Scientist: The target is an SCP2 domain-containing protein from a Candidatus Lokiarchaeota archaeon: MAEKPKKKKKRARGFAGVIAKQLEPINNNPKFQERYKDEKFKILLNAKDGRYAALIKVDNGKLEVDGIKNQPKENLSQEELEWDGFLELKTDDFFKMAMGEISTLGMIRRLIFRQMKIKGTKYVQQLDKLFKYLEP

The starting nanobody, numbered sequentially along its chain, is: QVQLVETGGGLVQPGGSLKLSCAASGSIDIFLGLGWYRQAPGKQRELVATMIGESFTISEDSVKGRFTISRDNAKNTVYLQMNSLKPEDTAVYYCNAESYLFGGRMYWGQGTQVTVSS

All structures and binding effects here are computed predictions rather than laboratory measurements.

The first trial is E98F, in the binder's CDR3. What happens?

Colleague: It is predicted to strengthen binding greatly, and becomes the template for further replacements. The glutamate only grazes the target's A98 and M99, whereas phenylalanine rests against M99. Binder L47 also reaches M99, and the backbones of binder S99 and L101 hydrogen-bond to target Q22, though L101 leaves target F94. A nonpolar ring probably suits the methionine better than a charge does.

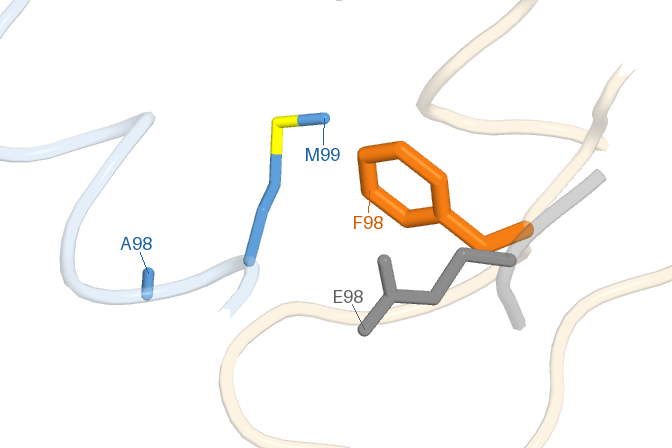
E98F near target A98 and M99, with the old side chain gray, the new one orange and target residues blue. Throughout, dashed lines are the polar contacts of just the one model drawn; some don't hold up in repeat predictions, and the text doesn't count them.

Scientist: What about I58R, in CDR2?

Colleague: It ranks far worse. Isoleucine lies against the target's D92, F95 and K96. The arginine variant cannot be placed reliably, so its contacts are unknown, but a long, charged side chain may fit poorly beside K96.

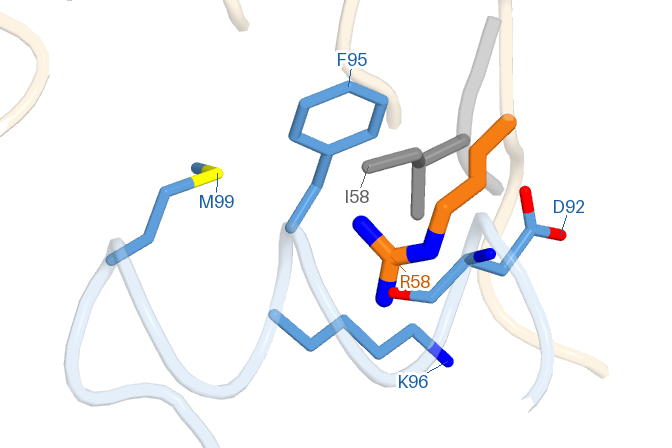
I58R overlaid on the template's pose, with target D92, F95, K96 and M99.

Scientist: And L101I, in CDR3?

Colleague: The modelled interaction gets much weaker. Leucine contacts target Q22, F95, A98 and F131. Isoleucine keeps F95, F131 and the backbone hydrogen bond, but trades the side-chain contacts with Q22 and A98 for F15 and I19. Meanwhile binder F56 loses target F15 and V18, and binder L47 loses target M99. Branching closer to the backbone may change how the loop sits.

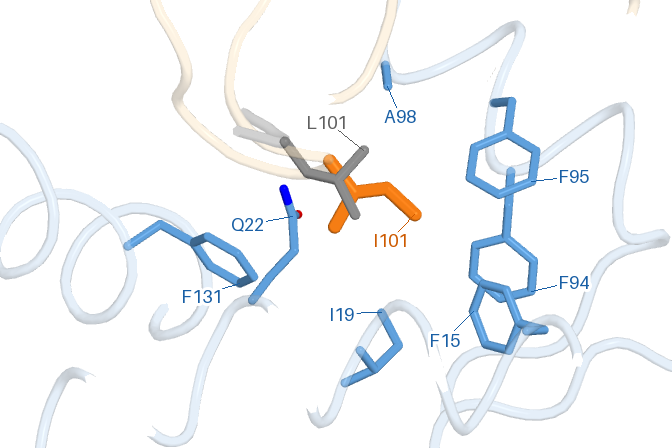
L101I among target F15, I19, Q22, F95, A98 and F131.

Scientist: How do I58R and F98R fare together?

Colleague: The pair is predicted to weaken binding sharply. R58 forms a salt bridge with target D92 and keeps F95, while R98 stays against target M99 and hydrogen-bonds to the backbone of target A98. However, the pose moves, separating binder L47 from M99 and breaking the template's salt bridge between binder E60 and target K96. The new polar contacts apparently fail to compensate.

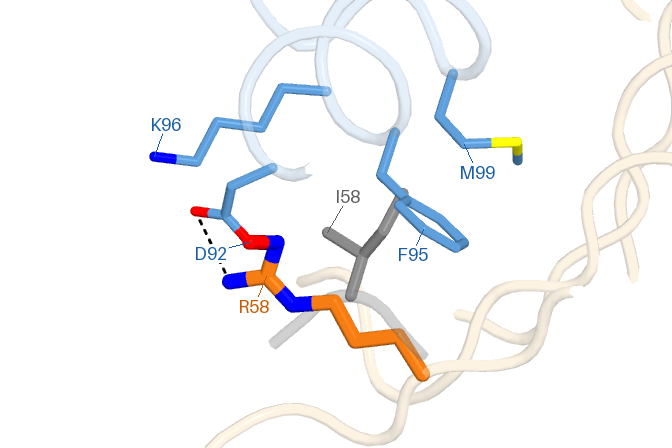
I58R with target D92, F95, K96 and M99.

Scientist: Suppose F98R comes with L101I.

Colleague: That ranks worse. R98 touches target M99 and hydrogen-bonds to its backbone, while I101 keeps target Q22 and F95 but loses A98 and F131. Binder F102 leaves target F94, and the E60 salt bridge goes. Thinner nonpolar contact may be responsible, though the drop is smaller than with L101I alone, so I can't assign a penalty to the arginine.

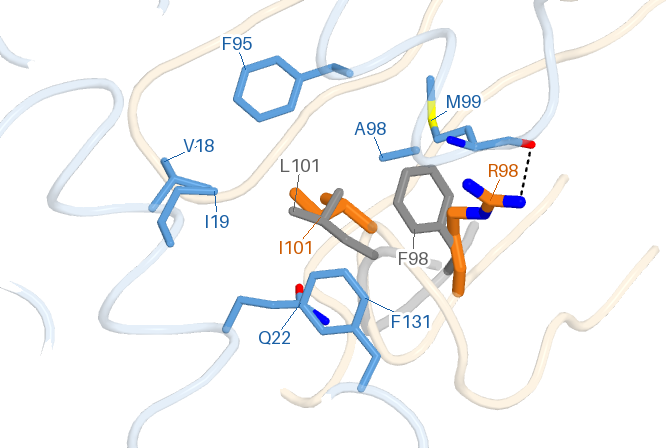
L101I and F98R near target Q22, F95, A98, M99 and F131.

Scientist: What does F56L do in CDR2?

Colleague: Predicted binding becomes much weaker. Phenylalanine spans the target's G14, F15, V18, T91 and F95, and leucine falls short of F15 and T91. A salt bridge appears between binder K64 and target D92 without rescuing the design. This patch seems to favor a broad, nonpolar ring.

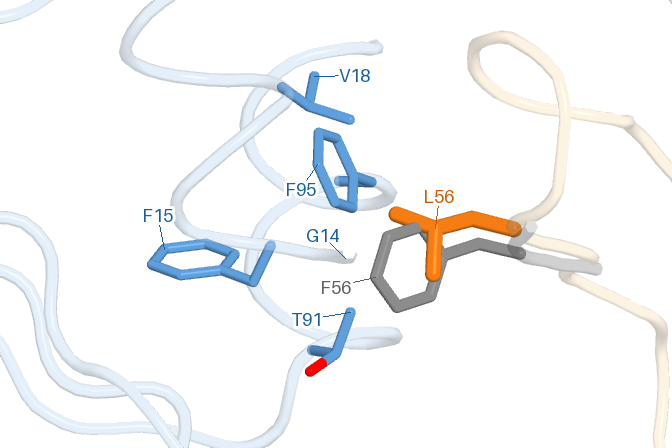
F56L with target G14, F15, V18, T91 and F95.

Scientist: Next is L32D, in CDR1.

Colleague: It ranks far below the template. Leucine leans on target Q22, and with aspartate no dependable pose emerges. One possibility is that a short, charged side chain gives poor cover to Q22, which also hydrogen-bonds to the binder's CDR3 backbone.

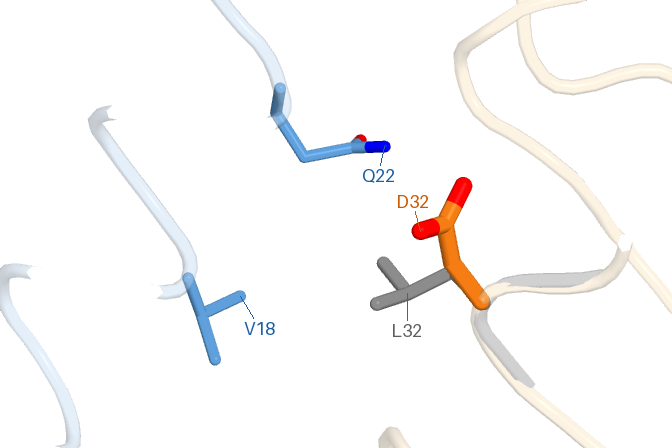
L32D overlaid on the template's pose, with target V18 and Q22.

Scientist: And F98Y?

Colleague: The modelled interaction weakens greatly. Tyrosine meets target M99 just as phenylalanine does, while binder L101 exchanges its side-chain contact with target Q22 for F94. The added hydroxyl finds no hydrogen-bond partner on the target, but the contacts don't explain so large a drop.

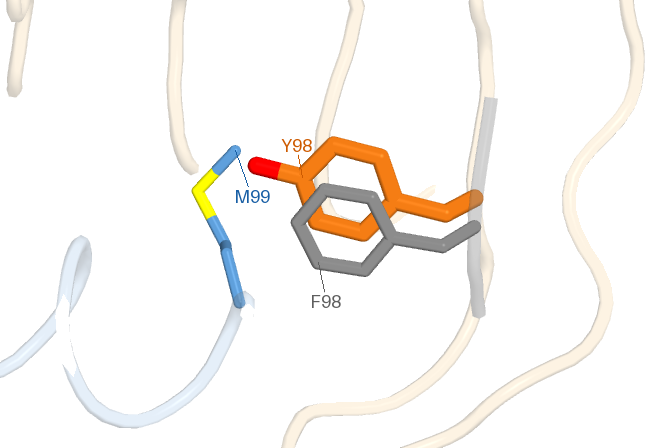
F98Y beside target M99.

Scientist: What happens with L101V?

Colleague: It is predicted to weaken binding by a wide margin. Valine retains target A98 and F131 but loses F95 and Q22, including the backbone hydrogen bond. Binder F56 also parts from F95. Valine is probably too short to span the site, and it branches next to the backbone, as isoleucine does.

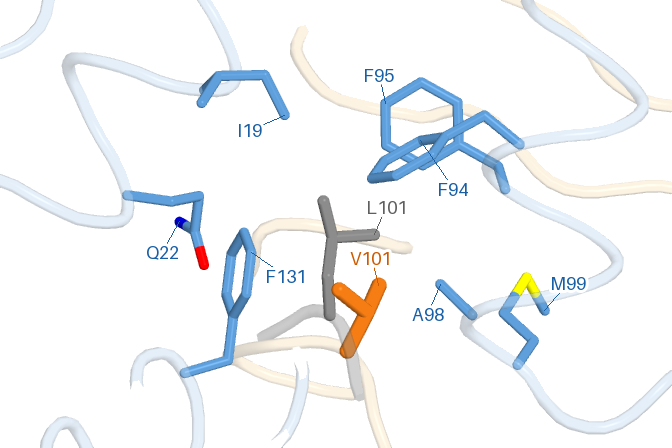
L101V with target Q22, F95, A98 and F131.

Scientist: How about S99L with G103N, both in CDR3?

Colleague: This ranks better and becomes the template, carrying E98F along. Binder L99 makes the same backbone hydrogen bond to target Q22 as the serine. Glycine only brushes target E135, and asparagine comes lightly against both D128 and E135. Those contacts don't account for the gain, and neither replacement can be credited separately.

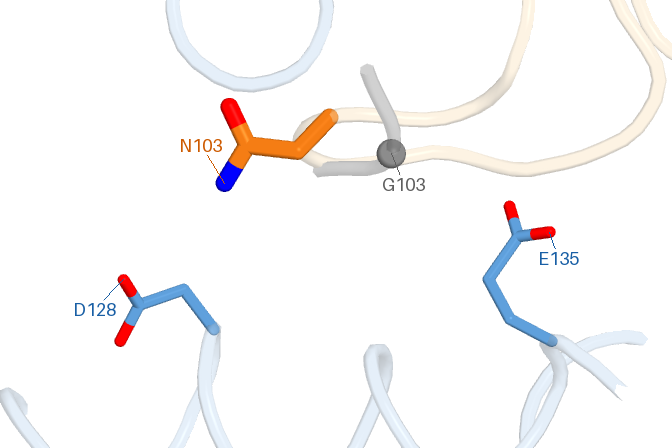
G103N near target D128 and E135.

Scientist: What does L101I do on this template?

Colleague: The modelled interaction gets weaker. Isoleucine keeps target F95, F131 and the hydrogen bond to Q22, and adds side-chain contact with Q22 and F94, but loses A98. Next door, binder F102 loses target M97 and its backbone hydrogen bond with A98. Every variant at binder position 101 ranks below its leucine template, suggesting that shape matters as well as hydrophobicity.

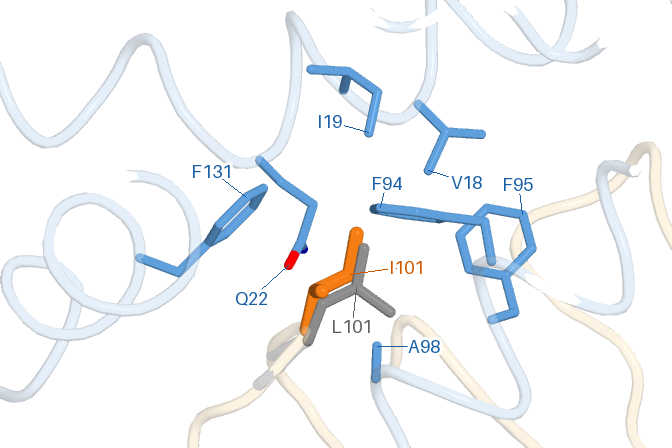
L101I among target Q22, F94, F95, A98 and F131.

Scientist: And I58R with F98R, now that L99 and N103 are present?

Colleague: Again the pair ranks far worse. R58 makes its salt bridge with target D92, and R98 hydrogen-bonds to the backbone of target A98. The binder repositions, and its framework residues Y37, L47 and E60 lose contacts with target E101, M99 and K96, respectively. Those losses may outweigh the new bonds, though this trial can't separate the arginines' effects.

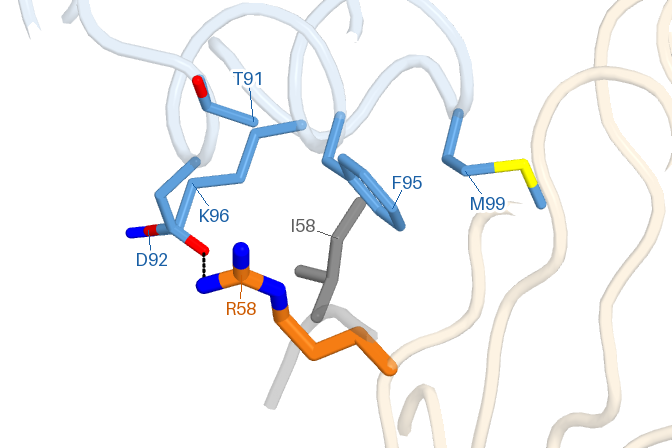
I58R near target T91, D92, F95, K96 and M99.

Scientist: What about I52L, in CDR2?

Colleague: It is predicted to weaken binding substantially. Both isoleucine and leucine sit against target F95, so the contacts offer no explanation. Isoleucine's branching may fit more closely or support the loop better, but that is conjecture.

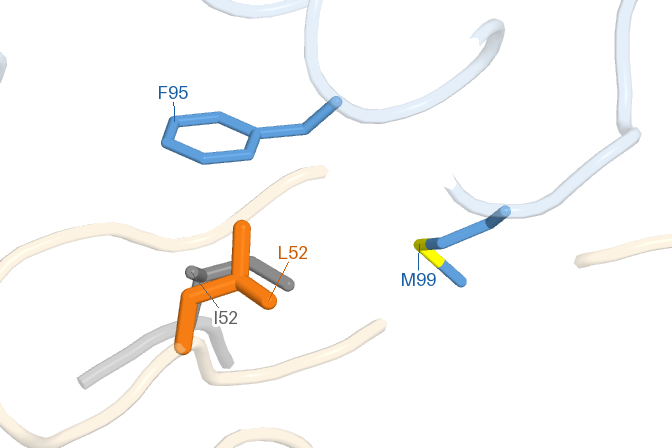
I52L with target F95 and M99.

Scientist: How does F56Y compare?

Colleague: Predicted binding is weaker. Tyrosine keeps target T91 and F95 and gains a hydrogen bond to D92, but gives up G14, F15 and V18. The hydroxyl may draw the ring toward the aspartate. Like leucine here, it fails to cover the whole patch that phenylalanine does.

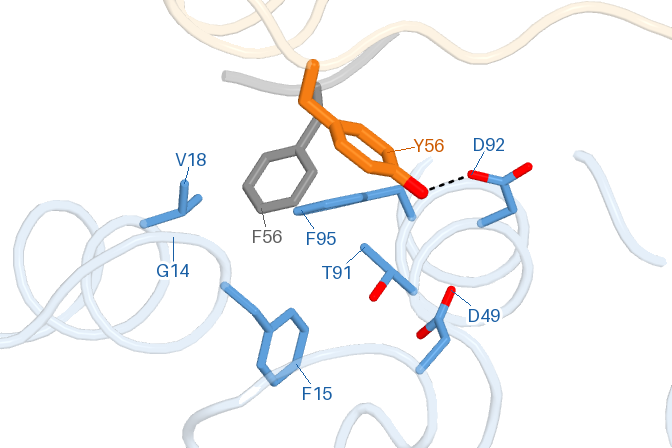
F56Y with target G14, F15, V18, T91, D92 and F95.

Scientist: And I58R alone on this template?

Colleague: The modelled interaction is far weaker. Arginine forms salt bridges with target D92 and E101 and touches M99, but leaves F95 and puts its positive charge near K96. The binder's E60 salt bridge and L101 backbone hydrogen bond both disappear. Wherever R58 has a reliable pose, E60 loses target K96, so arginine plausibly disrupts more than it adds.

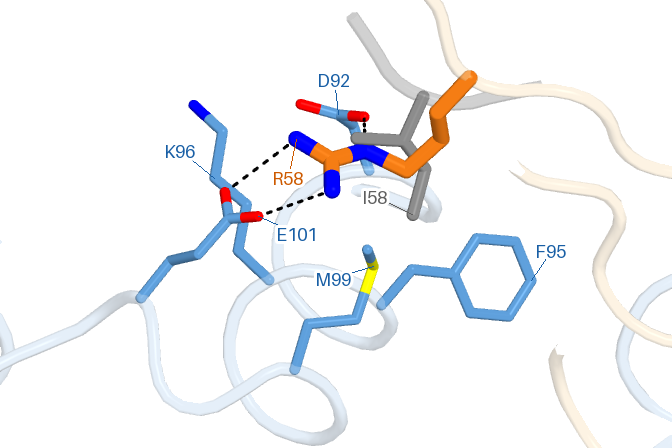
I58R among target D92, F95, K96, M99 and E101.

Scientist: Which design comes out best overall?

Colleague: The one carrying E98F, S99L and G103N, which ranks far better than the start and has a confidently predicted interface: QVQLVETGGGLVQPGGSLKLSCAASGSIDIFLGLGWYRQAPGKQRELVATMIGESFTISEDSVKGRFTISRDNAKNTVYLQMNSLKPEDTAVYYCNAFLYLFNGRMYWGQGTQVTVSS

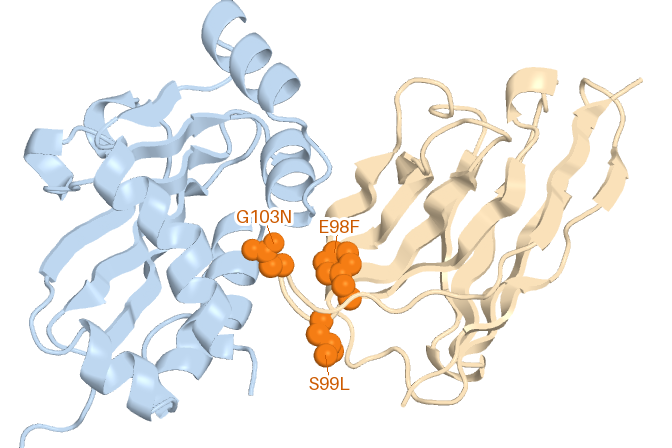
The final complex, with the target pale blue, the binder pale orange and side chains that differ from the start as orange spheres.

Scientist: So what does this target want from a binder?

Colleague: The predictions favor closely fitted nonpolar side chains against its helices. In CDR2, that means F56 across target F15, V18, T91 and F95, with I52 and I58 also against F95. In CDR3, it means F98 on target M99 and L101 between target F95, A98 and F131. Binder F102, never replaced here, covers a broad patch including target F94, M97, L127 and F131. Leucine is preferred to aspartate at binder position 32, and L99 and N103 are favored as a pair.

The best model also has backbone hydrogen bonds to target Q22 and A98, a hydrogen bond from binder Y37 to target E101, and the salt bridge from binder E60 to target K96. The predictions argue against arginine at binder position 58, tyrosine at 56 or 98, smaller side chains at 56 or 101, and exchanging leucine and isoleucine at 52 or 101. Here, a new polar contact tends not to pay when it costs the existing fit.